Mutating a minibinder against an actinomycete adenylate kinase

The target, adenylate kinase from Actinomycetes: MPIAHEHEIVSARRVLFYGVTGSGKSTLAREFAQLRHYPLCLVDEQIGFAPASEAVWQNRDENEMRALADQFTQLPEWVCDSAWGKFKDVIFSRADLLVALDYPRYVSLWRLTKRSIKRVIRREHVCNGNIETWRRLFNSESIIRWHFLSFSRKRQWMREQENRSTGIPVVRLTSPSAAEAFLAAVRVSVTDR

The starting binder, 63 residues long: MTLLEYMRRFFRFVYRMMRSSVRNAARRDDSGDDSGDDSGEAAADLAAFERLFKEALRDILSQ

The two are predicted to dock like this:
């Protein structure tokens, strides 16, 4: 039943959060995992990128990424804040709820723009110990260019999962306010336990 | 280059990418399927992003 009912959200144990870069999926996933006391995987840091001490801005080997995803998603309860194409099949096949952040582009892009500027100014360590720079923001590997390259494909995939006649339950959140309402409902369900 | 100059250049970079996205959506609209929604949404996104940028810039310059 693709569109999730309340009882499916309450009973979900293996939850995949999904959305474009800048949508706020990591924040939402963290809050959900905290409320449910589920293990959390921050996929970019823990699976996707190699430690910066080993290789600056380098992806892990694909076989390593898949093995880490496989290991984590064998747990009986978990939350993933994303899934890269190279291992999305491993994570998605074990999920029992998809929470899709399907916001208008300007919402996610503006958040991404502000966050990127903030990270450069503050020299924040991100993505397993890497530091964002002005030069990197402008180049061909920039997170902004990636946003534009991937937005339509990710949005289409999210909508396709909701529209399927069979599949795991889907919560498609179309605005930040819908995401706030989702968390509020989760808080109520935890408090009533 | 000053922090403000970097910020303005970064916004122009993002803005140009959005304008390109609008033009690409417009080219696809003549296919006669879902493309109409994409073109209209792309234009609305550009307008909303431009408004947010103008507001942020106005706030910075009013310091």
């Amino acid at each position: 039943m693709p569109i999730a009912h309340e009882h499916e959200i309450v009973s979900a144990r293996r939850v995949l959060f999904y959305g474009v870069t800048g949508s706020g999926k990591s924040t939402l996933a963290r809050e959900f995992a905290q409320l449910r006391h589920y293990p959390l995987c921050l996929v970019d840091e823990q699976i996707g990128f190699a430690p910066a001490s080993e290789a600056v801005w380098q992806n892990r080997d694909e076989n390593e990424m898949r093995a880490l995803a496989d290991q984590f998603t064998q747990l009986p309860e978990w939350v993933c804040d994303s899934a890269w194409g190279k291992f999305k099949d491993v994570i998605f096949s074990r999920a029992d709820l998809l929470v899709a952040l399907d916001y208008p582009r300007y919402v996610s892009l503006w958040r991404l723009t502000k966050r990127s500027i903030k990270r450069v100014i503050r020299r924040e360590h991100v993505c397993n110990g890497n530091i964002e720079t002005w030069r990197r923001l402008f180049n061909s590997e920039s997170i902004i260019r990636w946003h534009f390259l991937s937005f339509s494909r990710k949005r289409q995939w999210m909508r396709e999962q909701e529209n399927r006649s069979t599949g795991i339950p889907v919560v498609r959140l179309t605005s930040p306010s819908a995401a706030e309402a989702f968390l509020a409902a989760v808080r109520v369900s935890v408090t009533d336990r | 280059m000053t922090l403000l100059e970097y910020m303005r250049r970064f916004f122009r970079f993002v803005y140009r990418m959005m304008r390109s996205s609008v033009r690409n959506a417009a080219r696809r609209d003549d296919s006669g399927d879902d493309s109409g929604d994409d073109s209209g949404e792309a234009a609305a996104d550009l307008a909303a992003f431009e408004r947010l940028f103008k507001e942020a810039l106005r706030d910075i310059l009013s310091q």

The site was a largely helical surface of the target, mixing nonpolar side chains with arginines. The binder's first helix lay against Ile117, Trp134, Ile144, Phe148 and their neighbors, while its second covered Arg105, Tyr106 and Trp110. Both reached Leu109. Throughout, residues numbered above 100 belong to the target and lower numbers to the binder.

Every structure and outcome here came from computational prediction, and none was measured at the bench. Each design was made from, and compared with, the best one so far, called the parent.

The first mutation was F10L, in the first helix, where Phe10 touched Thr113, Ser116, Ile117, Trp134, Leu137, Phe138 and Ile144. The design scored far above the start and became the parent. Leucine kept these neighbors except Ser116 and Ile144, while Met1 and Arg9 now reached Trp134. A smaller nonpolar side chain may have let the helix settle more comfortably on this crowded patch.

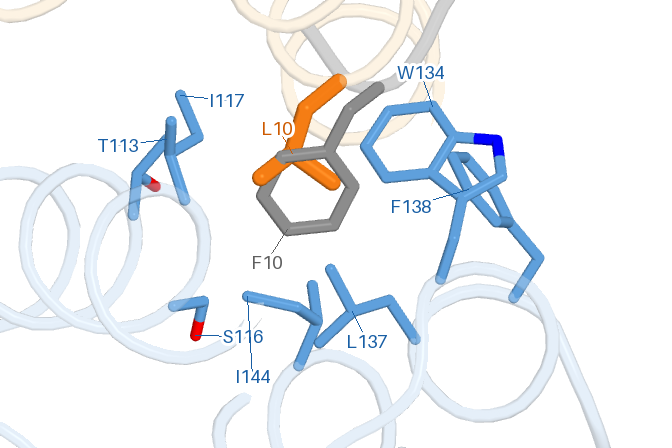
F10L beside Thr113, Ile117, Trp134 and Leu137, with the old side chain gray, the new one orange and target residues blue. The close-ups each come from a single predicted structure, whose polar contacts are dashed; some don't hold up in repeat predictions, and the text doesn't count them.

One turn along, F13L replaced a ring that rested on Phe138, Ile144 and Arg145. It ranked far worse than the parent. Leu13 reached only Glu141, and Tyr6 and Leu10 lost touch with Trp134. The broad ring was probably needed to cover Ile144 and the nonpolar stem of Arg145.

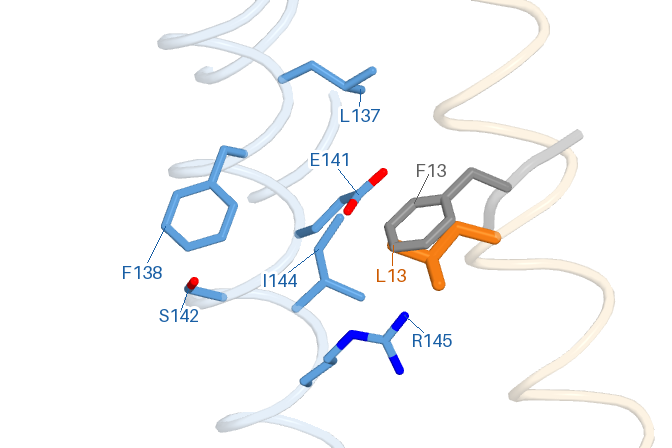
F13L with Phe138, Glu141, Ile144 and Arg145.

In the second helix, D45V changed an aspartate that lay against Arg105 and Tyr106 and hydrogen-bonded to the backbone of Tyr106. The design fell far below the parent, and no reliable binding arrangement was predicted. Valine's side chain cannot form hydrogen bonds, so it may have left that backbone without a partner.

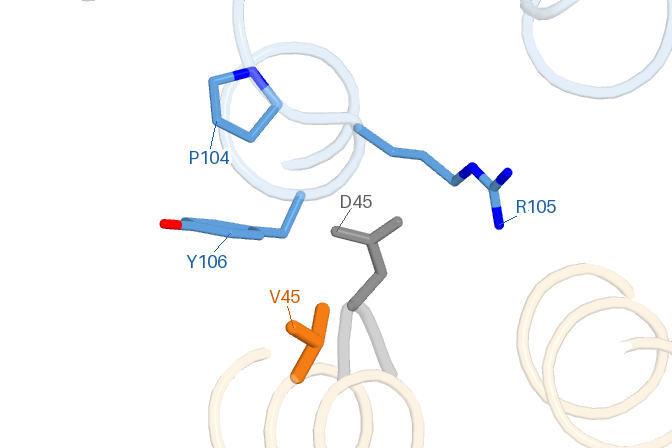
D45V next to Pro104, Arg105 and Tyr106.

V14Y altered a first-helix valine tucked against Leu109 and Ile144. This design ranked much worse, and its position on the target became uncertain. Tyrosine was probably too bulky for the space between those side chains.

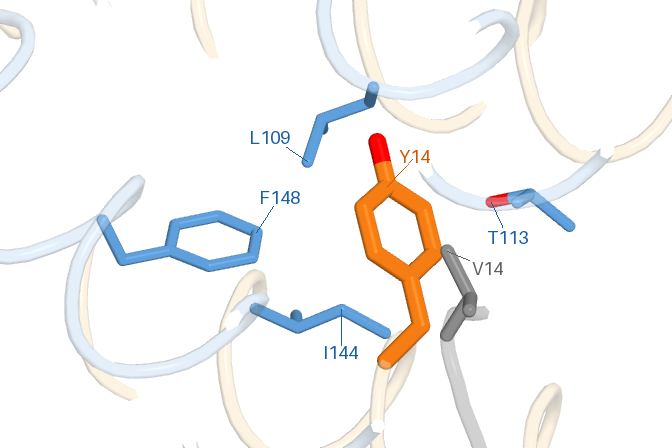
V14Y among Leu109, Thr113, Ile144 and Phe148.

L10M returned to the leucine touching Thr113, Ile117, Trp134, Leu137 and Phe138. It scored below the parent. Methionine kept only Leu137 and added Ser140. Although similarly nonpolar, its unbranched, flexible chain may have filled the space less snugly than leucine.

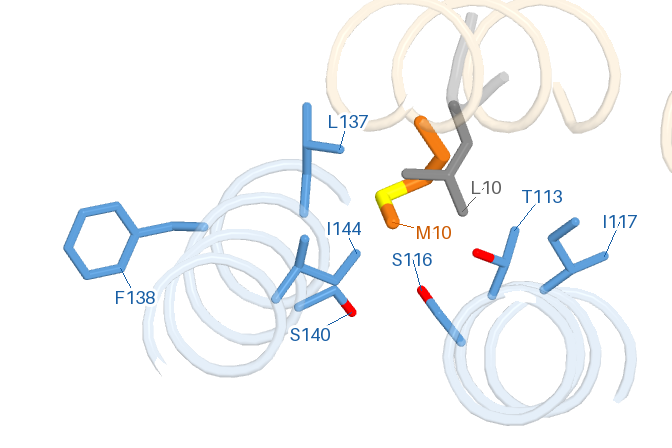
L10M with Thr113, Ile117, Leu137 and Ser140.

L52I swapped a second-helix leucine, seated on Tyr106 and Trp110, for its isomer. The result was far worse, with no dependable placement of the binder. Isoleucine branches closer to the backbone, which may have spoiled the fit against the rings and suits a helix somewhat less well.

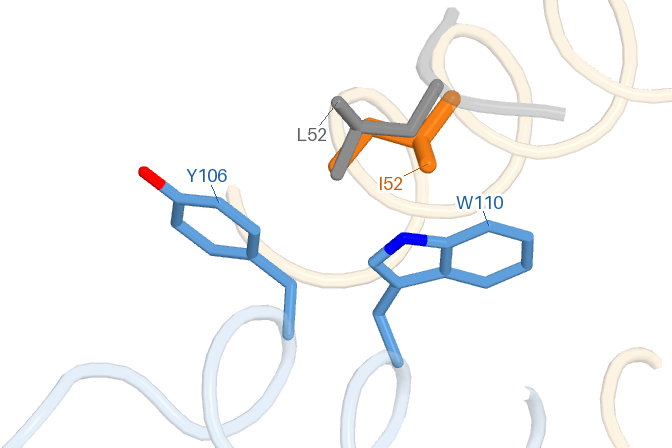
L52I beside Tyr106 and Trp110.

D45N exchanged the aspartate at Arg105 and Tyr106 for its neutral amide counterpart. The design ranked about level with the parent, which was retained. Asn45 touched the same residues and hydrogen-bonded to the backbone of both, while contacts shifted around the binder's N-terminal end. Together with the valine result, this suggested that hydrogen bonding mattered here more than negative charge.

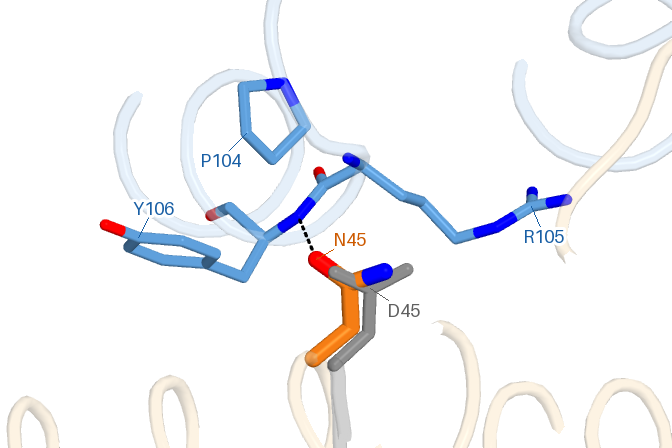
D45N alongside Pro104, Arg105 and Tyr106.

L52F put a ring in place of the leucine on Tyr106 and Trp110. It scored far below the parent and yielded no trustworthy complex. Aromatic side chains often pair well, but this one may have lacked room. With isoleucine also disfavored, the position appeared to depend on leucine's particular shape.

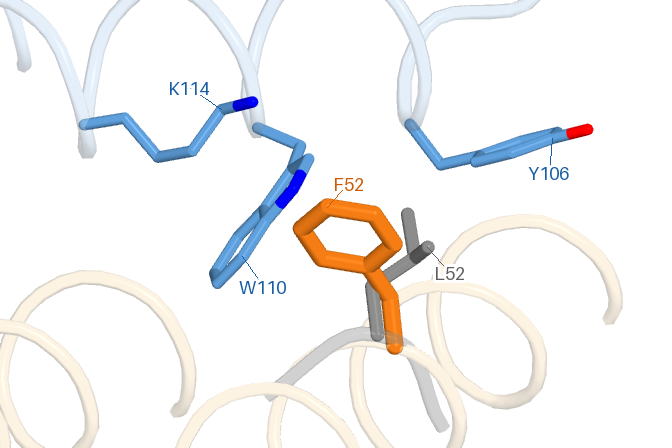
L52F, overlaid on the parent's pose, with Tyr106, Trp110 and Lys114.

R9K changed a first-helix arginine that lay on Trp134. The design ranked far worse. Lysine touched Phe138 instead, and a salt bridge appeared elsewhere between Asp37 and Arg155. Positive charge alone was apparently not enough; arginine's flat guanidinium group may suit a tryptophan ring better than lysine's amine does.

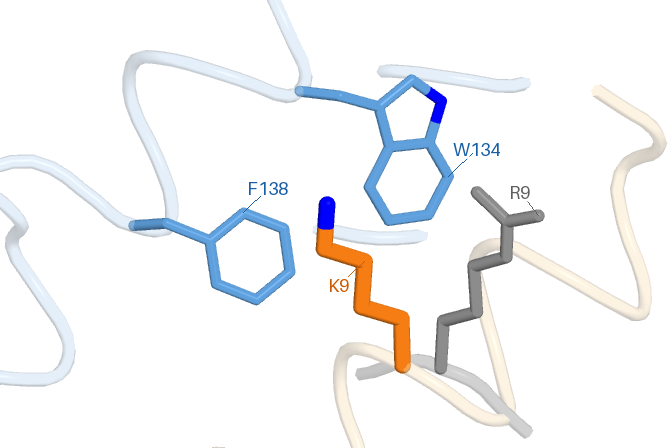
R9K near Trp134 and Phe138.

A56I enlarged a second-helix alanine that sat against Trp110. This one came in far below the parent, and the prediction did not settle on a credible docking. The tryptophan probably lay close to the helix, leaving room for a methyl group but not a branched chain.

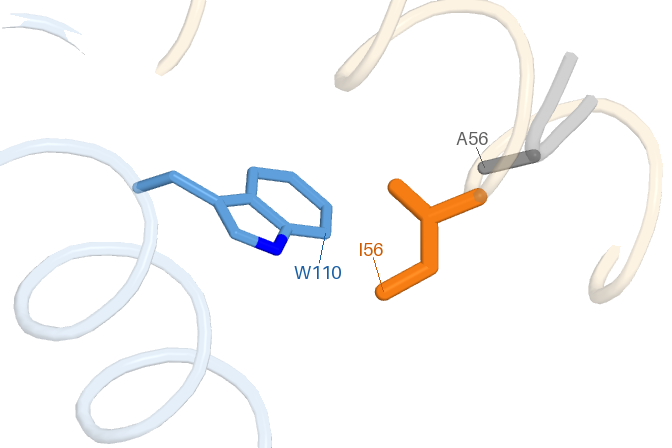
A56I facing Trp110.

V14L added one carbon to the valine contacting Leu109 and Ile144. It ranked much worse, leaving the binder without a convincing position. Since both leucine and tyrosine had this effect, even a modest extension seemed to overfill the space.

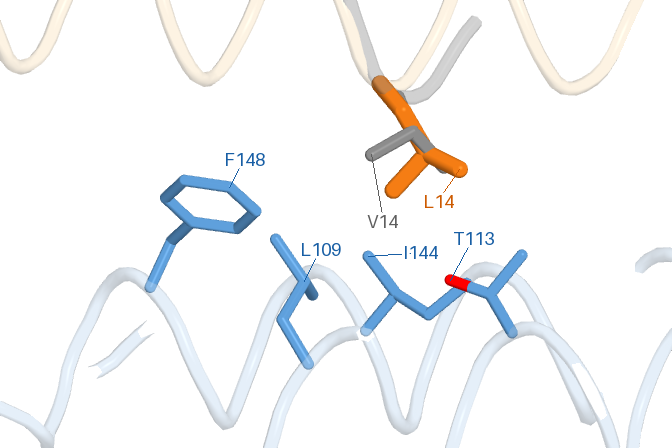
V14L with Leu109, Thr113, Ile144 and Phe148.

R9S shortened the arginine lying on Trp134 to a small polar residue. The design scored below the parent. Serine only grazed Leu137, and Leu10 also lost Trp134. Both replacements at position 9 gave up the tryptophan contact, a plausible shared cost, though the contacts did not explain why serine suffered less than lysine.

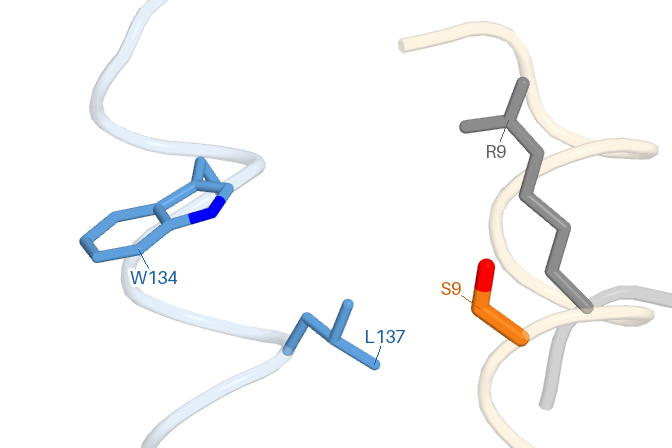
R9S beside Trp134 and Leu137.

Y6P replaced a tyrosine that touched Val120 and Trp134 near the start of the first helix. It ranked far worse than the parent. Proline still met Trp134 but not Val120, and Met1, Arg9 and Leu10 all lost the tryptophan. Lacking both a large ring and a backbone NH, proline probably covered less surface and distorted the helix.

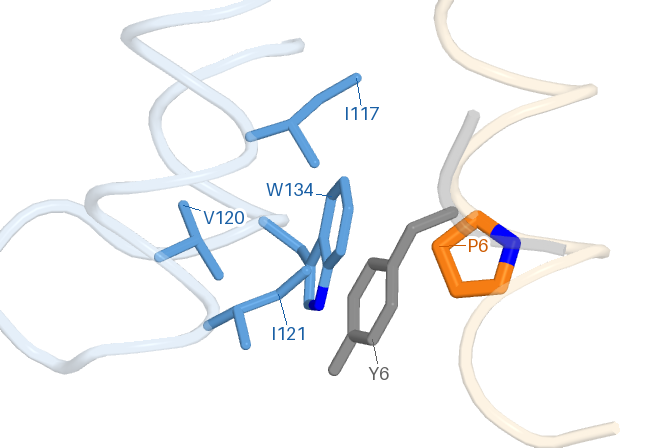
Y6P with Ile117, Val120, Ile121 and Trp134.

A48Q lengthened a second-helix alanine resting on Tyr106. The score was essentially unchanged, and the parent stayed. Glutamine touched the same tyrosine and nothing new, although the N-terminal contacts shifted. This position probably opened toward solvent, so a longer polar chain fitted without adding much.

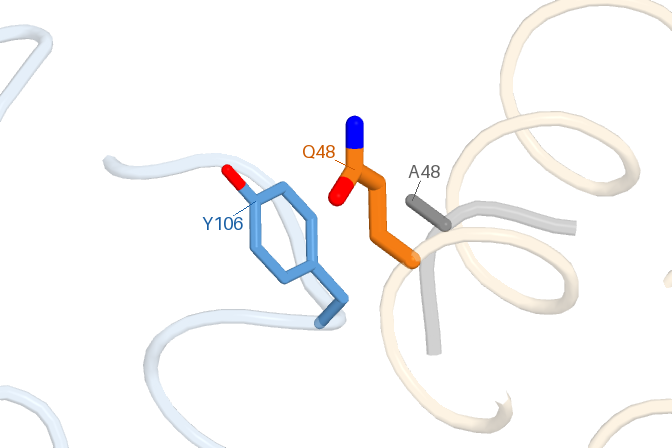
A48Q next to Tyr106.

M18Y changed a first-helix methionine that contacted Leu109 and Phe148. The design scored above the parent and took its place. Tyrosine kept both contacts and extended to Arg105, so its rigid ring may have covered the nonpolar patch while also resting against the arginine. Tyr6 and Leu10 moved off Trp134, but that had also happened with D45N and A48Q and was unlikely to explain the gain.

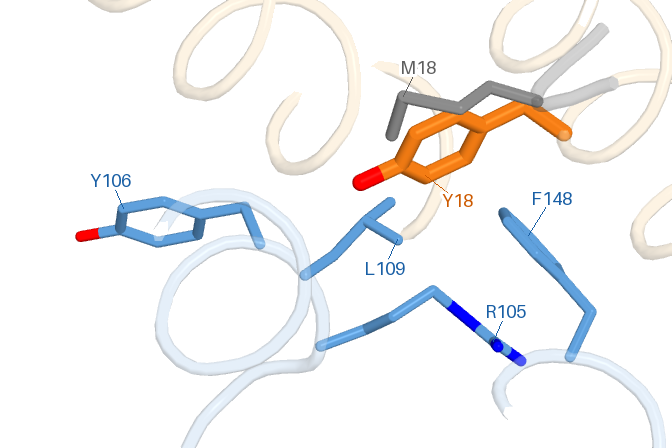
M18Y among Arg105, Tyr106, Leu109 and Phe148.

L10S altered the leucine that, in the new parent, touched Thr113, Ser140 and Ile144. It ranked far worse, and no reliable complex emerged. A small polar residue probably left a gap in the interface. Across the variants at position 10, a medium-sized, branched, nonpolar side chain appeared to fit best.

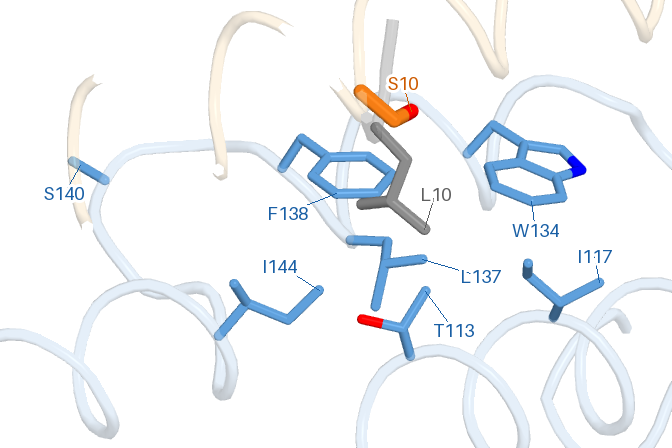
L10S with Thr113, Leu137, Ser140 and Ile144.

The best design overall was F10L+M18Y, which scored far above the start and had a confidently predicted interface.

Its sequence: MTLLEYMRRLFRFVYRMYRSSVRNAARRDDSGDDSGDDSGEAAADLAAFERLFKEALRDILSQ

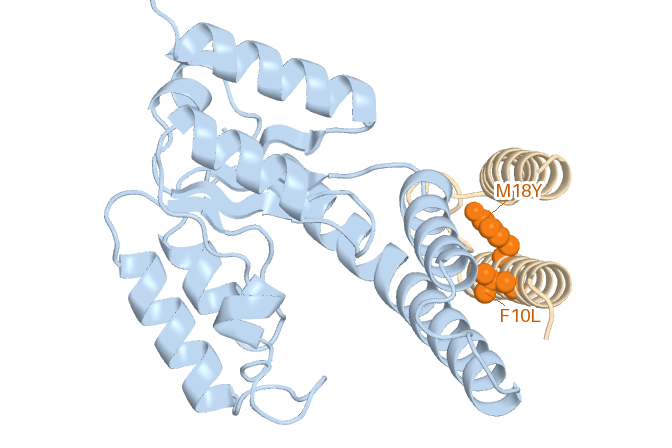
The whole final complex, with the target pale blue, the binder pale orange and the side chains changed by F10L+M18Y as orange spheres.

For this target, the predictions favored closely fitted, mostly nonpolar side chains on both helices. On the first, that meant leucine at 10 against Thr113 and Ile144, phenylalanine at 13 over Ile144 and Arg145, a compact valine at 14, and tyrosine at 18 spanning Arg105, Leu109 and Phe148. Arg9 on Trp134 and Tyr6 near Val120 were also preferred to the alternatives tried.

On the second helix, they favored aspartate or asparagine at 45 to hydrogen-bond with the backbone around Tyr106, leucine at 52 against Tyr106 and Trp110, and a small residue at 56 facing Trp110. Position 48 accepted alanine or glutamine. Phe49 and Phe53 on Trp110, and the salt bridge from Glu41 to Arg155, were part of the final modelled interface but were never varied.

The predictions argued against extra bulk at 14, 52 or 56, a smaller side chain at 13, serine at 10, proline at 6 and a nonpolar residue at 45. Even swaps that looked conservative, such as leucine to isoleucine at 52 or arginine to lysine at 9, were strongly disfavored, so matching a side chain's general chemistry was not enough without a suitable shape.